# Minibinder substitutions against carbonic anhydrase

The target is carbonic anhydrase.

Target sequence: MKKEFLTAINCMDGRVQEPVIQWLQEEYRKEYVDMITEPGPNLILAEGQPKSNVESIKSRVEISVNKHGSDLVAVVGHYDCAGNPAGKEKQLEDIKSAVDKVKDWDLDAEVIGLWVDKEWKVERVEL

Starting minibinder: WDEFDRRFYWFAEWRLRQFGLSEQQARQEFERLRQEFRRQYGDRRDDEDRYKDFILEFLRRRYN

The two are predicted to dock like this:
């Protein structure tokens, strides 16, 4: 199984696609990032609703991990997110809860949280 | 609706649409939600964390 892939559960916001891809590629030295997007996926996963979106995220993550061989799944939140209209502290809580939910999926992968700040710089969330 | 309400309308509308409501139905539902929030919390509509939590609970009660 090739180890060329990483997985990002990211917001659909166009401002955070390239920053997240670049950060993951540089940090883990892997070529490809499967991008799985929703509006505010940290909140969707933390809340567990809407259920259809949670199931779709899970299915796409399972493809990334089980078929592409990704060994890392990042859950991303970001500054000025329409899908999670809350300040940084509340969004970090949602990221942490979402990470715990993804870990319950029993994937053969590390699960991390990422935050994209108001300057579109990525930092790892301390869990 | 003011700027604060419009921000939360966009948040609520997406979720309501996932539950099957039309745009018109989502607008009507949000107006009911907005009135209930103001009745319960008065000026606290500017507290975005509380408004978000209220919207999520409102939706949970109706669209579990």
């Amino acid at each position: 199984m090739k180890k060329e892939f990483l997985t990002a559960i990211n917001c659909m916001d166009g401002r955070v696609q390239e920053p997240v891809i670049q950060w993951l590629q540089e940090e883990y030295r892997k070529e490809y990032v499967d991008m799985i997007t929703e509006p505010g996926p940290n909140l969707i996963l933390a809340e567990g609703q809407p259920k259809s979106n949670v199931e779709s995220i899970k299915s796409r993550v399972e493809i990334s991990v089980n078929k592409h061989g990704s060994d890392l799944v990042a859950v991303v939140g970001h500054y000025d997110c329409a899908g999670n209209p809350a300040g940084k502290e509340k969004q970090l809580e949602d990221i942490k809860s979402a990470v715990d939910k993804v870990k319950d999926w029993d994937l053969d992968a590390e699960v991390i949280g990422l935050w994209v700040d108001k300057e579109w710089k990525v930092e790892r969330v301390e869990l | 609706w003011d700027e604060f309400d419009r921000r939360f309308y966009w948040f609520a509308e997406w979720r309501l649409r996932q539950f099957g409501l039309s745009e018109q139905q989502a607008r009507q539902e949000f107006e009911r939600l907005r009135q209930e929030f103001r009745r319960q919390y008065g000026d606290r509509r500017d507290d975005e964390d509380r408004y978000k939590d209220f919207i999520l609970e409102f939706l949970r009660r109706r669209y579990n």

Every structure and binding outcome here is a computed prediction, not a measurement.

## Round 1: W14L

W14L is predicted to weaken binding relative to the starting design, the first parent. Binder Trp14, in helix 1, lies against target Pro39, Ile44, Pro50 and Asn53. With leucine there, the model cannot place the binder reliably. Leucine is still hydrophobic but probably too small to span these residues, and tryptophan stays.

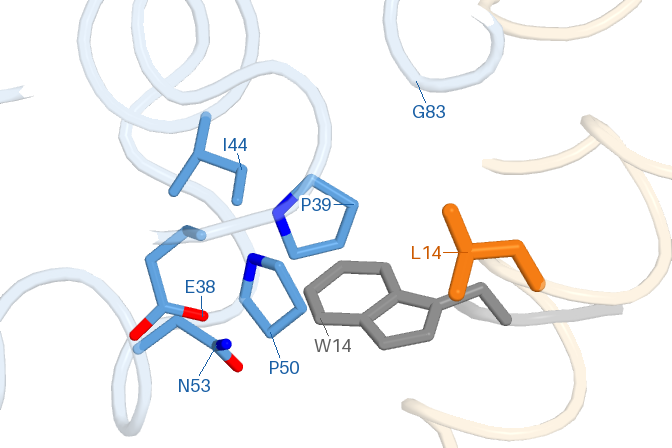
W14L beside target Pro39, Ile44, Pro50 and Asn53, with the old side chain gray, the new one orange and target residues blue. Each close-up shows one of several predicted models, with close polar atoms joined by dashes; the text follows the consensus of the predictions, so the two can differ.

## Round 2: N64H

N64H ranks about level with the parent and is not kept. Asn64, in the binder's C-terminal loop, only grazes target Gln49. Histidine brushes both Gln49 and target Lys51, contacts that seem too light to matter.

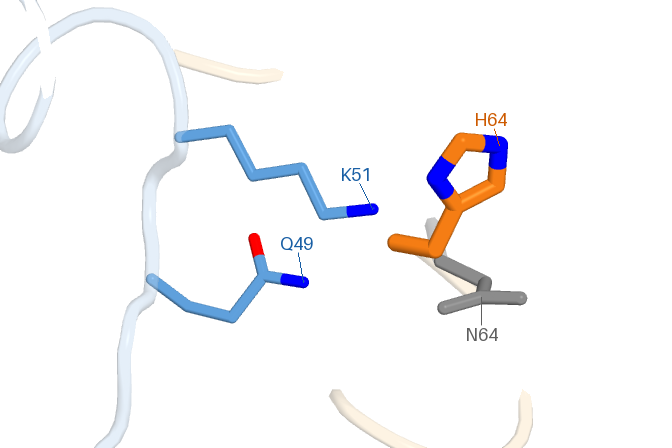
N64H with target Gln49 and Lys51.

## Round 3: F11L+L56Y

Predicted binding is far weaker with F11L+L56Y. In the parent, Phe11 of helix 1 rests against target Leu43, Gly83 and Pro85, and Leu56 of helix 3 meets target Glu47. The variant has no dependable placement and is dropped. Losing a ring from a nonpolar patch could be responsible, as could crowding by tyrosine.

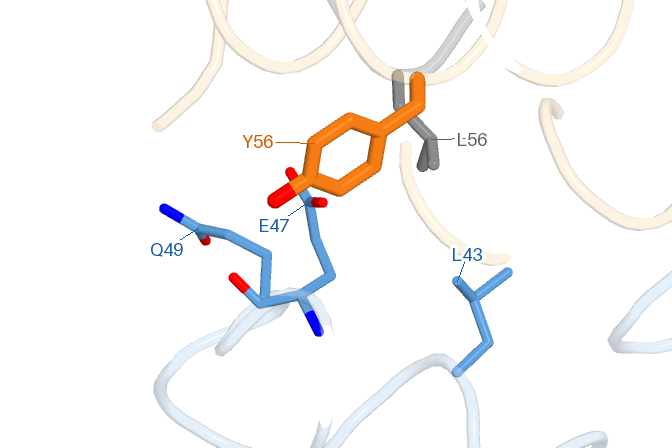
L56Y, overlaid on the parent's pose, near target Leu43, Glu47 and Gln49.

## Round 4: F8Q

F8Q makes the design far less likely to bind, by the model. Binder Phe8, in helix 1, sits against target Pro85, and aromatic rings often pair well with proline. With glutamine, no clear binding mode emerges. This parent appears to need the contact when nothing else compensates, and the substitution is discarded.

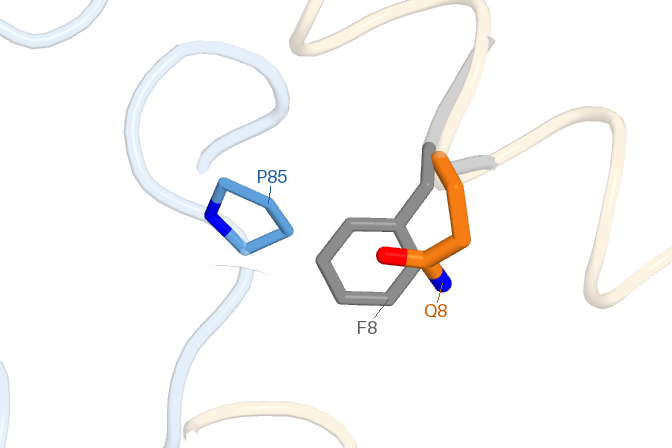
F8Q, overlaid on the parent's pose, beside target Pro85.

## Round 5: D49R+D53N

D49R+D53N ranks worse, so the parent stands. In binder helix 3, Asp49 lies against target Lys90, while Asp53 has no persistent partner. The variant's position on the target is uncertain. Removing two negative charges and adding a positive one near a lysine is plausibly unfavorable, though neither substitution is tested alone.

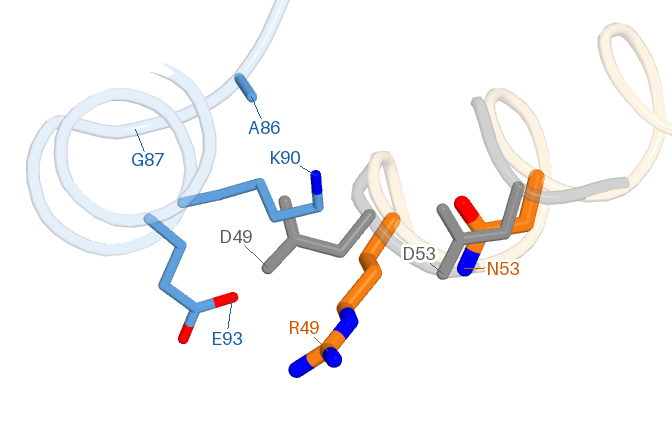
D49R+D53N with target Ala86, Gly87, Lys90 and Glu93.

## Round 6: W14Y+L56H

W14Y+L56H is predicted to be very damaging and is set aside. It shrinks the binder ring that covers target Pro39, Ile44, Pro50 and Asn53, and replaces the leucine beside target Glu47 with a more polar residue. The model settles on no complex, and the loss cannot be divided between the two sites.

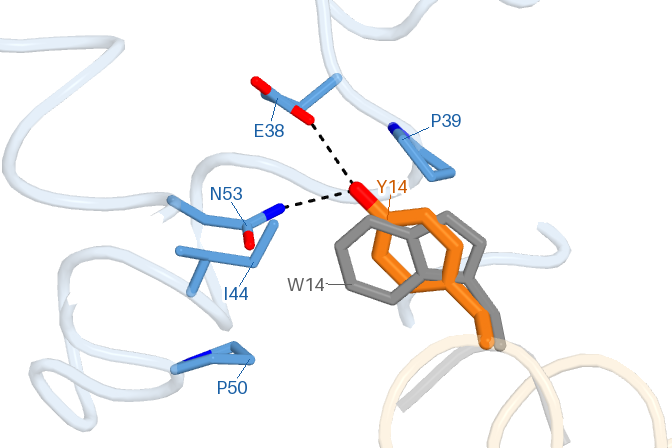
W14Y among target Glu38, Pro39, Ile44, Pro50 and Asn53.

## Round 7: F8H+K52E

With F8H+K52E, predicted binding is much weaker. The parent's Phe8 contacts target Pro85, while its Lys52, in helix 3, lies along target Leu43, hydrogen-bonds to Asn84 and forms a salt bridge with Asp94. The variant cannot be placed with confidence and is dropped. Glutamate would be expected to repel Asp94, and histidine may also cover the proline less well.

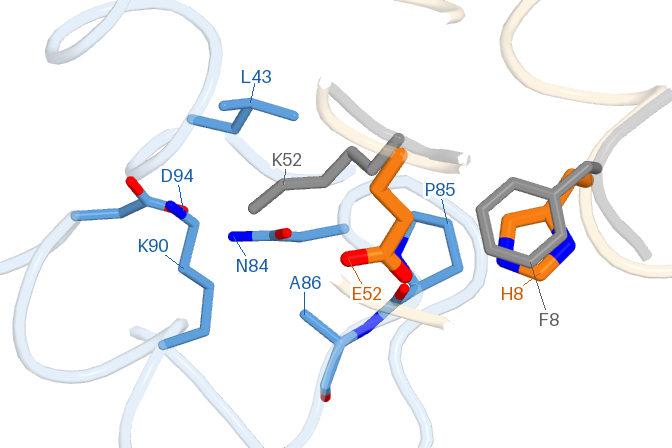
F8H+K52E, overlaid on the parent's pose, with target Leu43, Asn84, Pro85 and Asp94.

## Round 8: R7W+N64Y

R7W+N64Y ranks far worse and is not kept. Binder Arg7, in helix 1, only skims target Pro85 and Ala86, and binder Asn64 is equally marginal at target Gln49. The variant yields no reliable complex, which such faint original contacts do not explain.

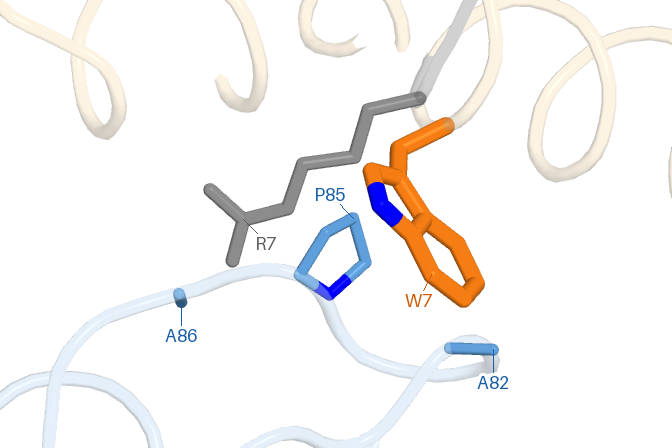
R7W near target Ala82, Pro85 and Ala86.

## Round 9: F19Y+R39E

F19Y+R39E is predicted to strengthen binding and becomes the parent. In binder helix 1, Tyr19 keeps the contact that phenylalanine makes with target Pro50 and adds a hydrogen bond to target Gln49. Binder Asn64 also settles against that glutamine. Position 39, in binder helix 2, has no steady target contact before or after. The contacts point to tyrosine, which adds a hydroxyl without sacrificing the ring, but the charge reversal may contribute.

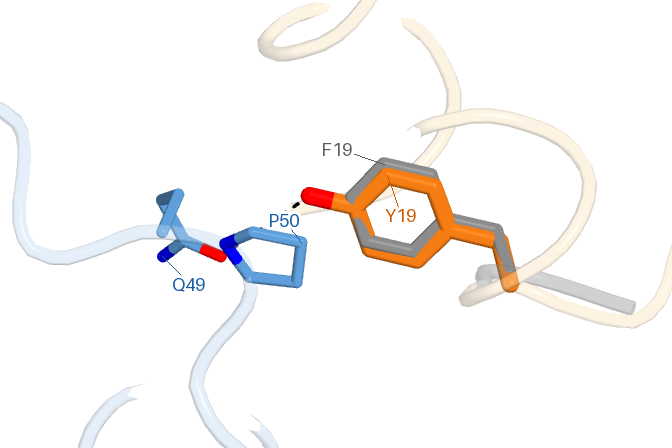
F19Y with target Gln49 and Pro50.

## Round 10: F8R+E48Q

By the model, F8R+E48Q is more likely to bind, and both substitutions are carried forward. Binder Arg8 retains only a trace of phenylalanine's contact with target Pro85. In binder helix 3, Glu48 merely brushes that proline, whereas Gln48 rests against target Ala86. Elsewhere on the binder, Arg7 gains a salt bridge to target Asp80, Arg15 meets target Leu43, and Asp49 hydrogen-bonds to the backbone of target Gly87.

Phe8 is therefore replaceable in this setting, despite the F8Q result. The new contacts may compensate for its ring, though neither substitution can be credited alone.

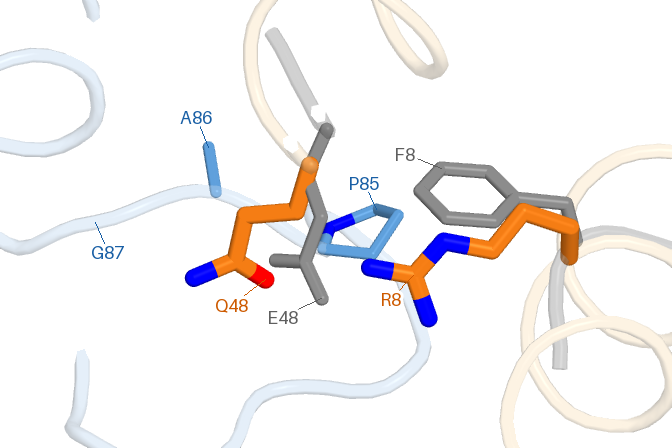
F8R+E48Q beside target Pro85, Ala86 and Gly87.

## Round 11: F11N+N64Q

F11N+N64Q is predicted to weaken binding greatly. In the parent, Phe11 covers target Leu43, Gly83 and Pro85, and Asn64 lies against target Gln49. The variant has no trustworthy placement and is discarded. A small polar amide seems a poor match for the nonpolar patch. This echoes round 3, although both replacements of Phe11 come with a second substitution.

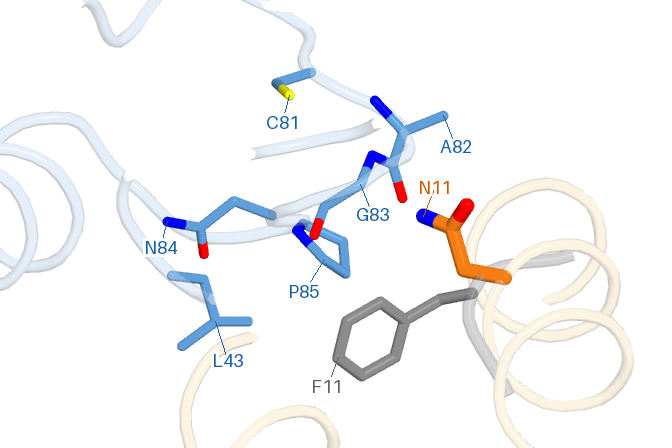
F11N, overlaid on the parent's pose, with target Leu43, Gly83 and Pro85.

## Round 12: W14Y

W14Y alone ranks worse than the parent. Tyrosine keeps tryptophan's packing with target Pro39 and Asn53 and adds hydrogen bonds to target Glu38 and Asn53. However, it gives up target Ile44 and Pro50, and binder Arg15 loses target Leu43. Together with W14L, this suggests that the broad indole surface is worth more here than extra polar bonds. Trp14 stays.

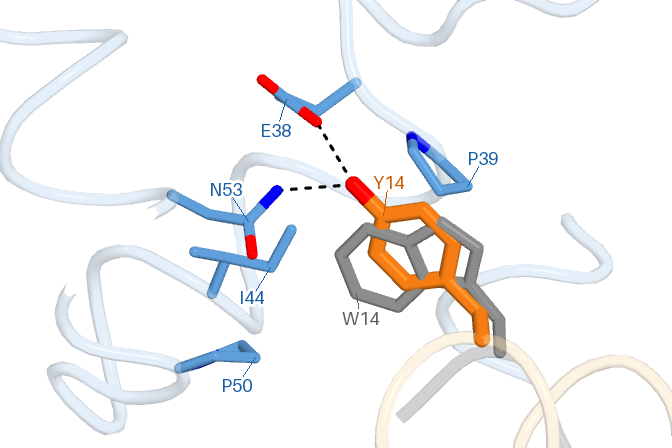
W14Y with target Glu38, Pro39, Ile44, Pro50 and Asn53.

## Round 13: D53E+N64S

D53E+N64S is predicted to be tolerated, without a clear gain, and the parent is unchanged. Binder Asp53 by now forms a salt bridge with target Lys90, which the longer glutamate preserves. Binder Ser64 trades asparagine's packing against target Gln49 for glancing contact with Gln49 and Lys51. Keeping the charge may be enough at position 53.

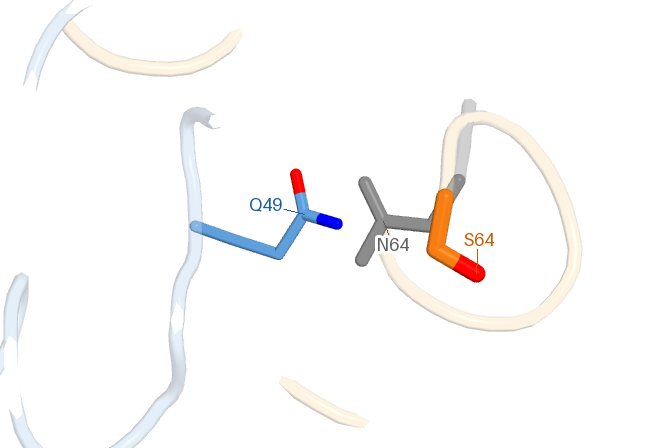
N64S beside target Gln49.

## Round 14: K52R

Predicted binding is far stronger with K52R, which becomes the parent. Like lysine, binder Arg52 contacts target Leu43, Pro85, Ala86 and Lys90, hydrogen-bonds to Asn84 and forms a salt bridge with Asp94. Its positive charge also comes close to that of target Lys90, and binder Leu56 regains contact with target Glu47.

The gain belongs to this substitution, but the nearly unchanged partners do not fully explain its size. Arginine's flat guanidinium group may offer better geometry for the same interactions, outweighing any repulsion.

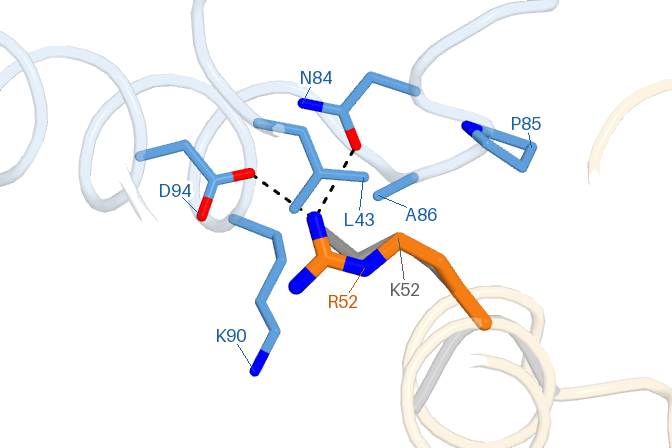
K52R among target Leu43, Asn84, Pro85, Ala86, Lys90 and Asp94.

## Round 15: R17K+Q18D

R17K+Q18D leaves the design less likely to bind, by the model, and is dropped. In the parent's helix 1, Arg17 has no lasting target contact and Gln18 lies against target Pro50. The new Lys17 hydrogen-bonds to target Ser52 and Asn53, while Asp18 exchanges the proline contact for a hydrogen bond to Ser52. Meanwhile, target Gln49 loses its hydrogen bond with binder Tyr19 and its packing with binder Asn64. The new bonds apparently fail to repay those losses.

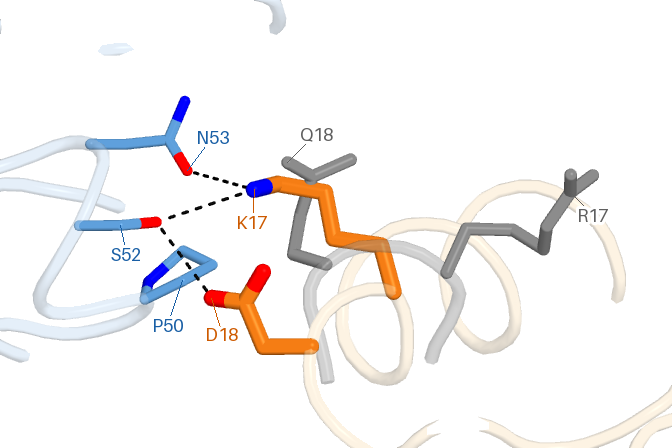
R17K+Q18D with target Pro50, Ser52 and Asn53.

## Round 16: R17K

R17K alone ranks about the same as the parent and is not adopted. Neither side chain engages the target steadily, so the lysine hydrogen bonds of round 15 do not recur. That round's loss thus probably comes from Q18D, alone or in combination.

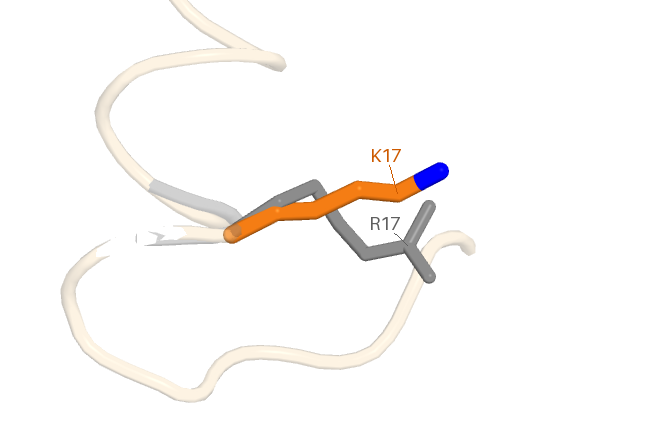
R17K, with no target residue close enough to be drawn.

## Round 17: Q18D+N64Q

Q18D+N64Q is predicted to be damaging, and the parent is retained. Binder position 18 still meets target Pro50 and position 64 still meets target Gln49, so the contacts do not explain the decline. Both variants containing Asp18 rank worse, hinting that a short, charged side chain suits this helical site less well than glutamine, though Q18D is never isolated.

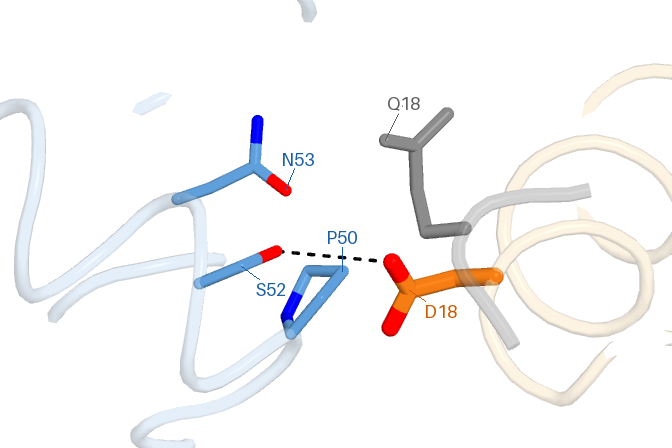
Q18D near target Pro50, Ser52 and Asn53.

## The final design and what the target favors

The best design is the parent from round 14, which carries F8R+F19Y+R39E+E48Q+K52R. It ranks far better than the start, and its interface is predicted with confidence.

Final sequence: WDEFDRRRYWFAEWRLRQYGLSEQQARQEFERLRQEFREQYGDRRDDQDRYRDFILEFLRRRYN

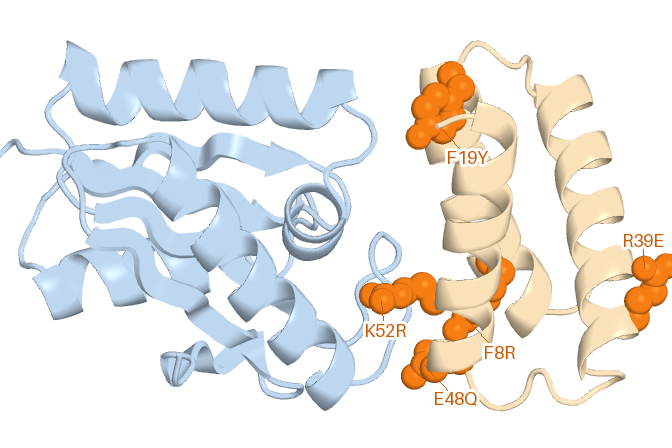
The whole final complex, with the target pale blue, the binder pale orange and side chains that differ from the start as orange spheres.

On binder helix 1, the predictions favor broad aromatic side chains against the target's proline-bearing loops. Phe11 covers target Leu43, Gly83 and Pro85, Trp14 spans target Pro39, Ile44, Pro50 and Asn53, and Trp10, never varied, meets target Ala82. Neutral Gln18 and aromatic Tyr19 both lie against target Pro50, with the tyrosine also hydrogen-bonding to target Gln49. Binder Arg7 and Arg15 supply positive charges for target Asp80 and Glu47, respectively.

On binder helix 3, the clearest predicted preference is arginine at position 52, reaching target Asn84 and Asp94. Acidic residues at binder positions 49 and 53 appear to suit target Lys90, while Gln48 meets target Ala86 and Leu56 offers a nonpolar surface to target Leu43 and Glu47.

The predictions argue against shrinking binder Trp14, even in exchange for hydrogen bonds, and against removing Phe8 without compensating contacts. Paired substitutions also caution against replacing Phe11 or Leu56, placing an acid at position 18 or 52, or stripping the acids near target Lys90. Lysine at binder position 17 and histidine or serine at 64 are predicted to be tolerated, but bring no clear advantage.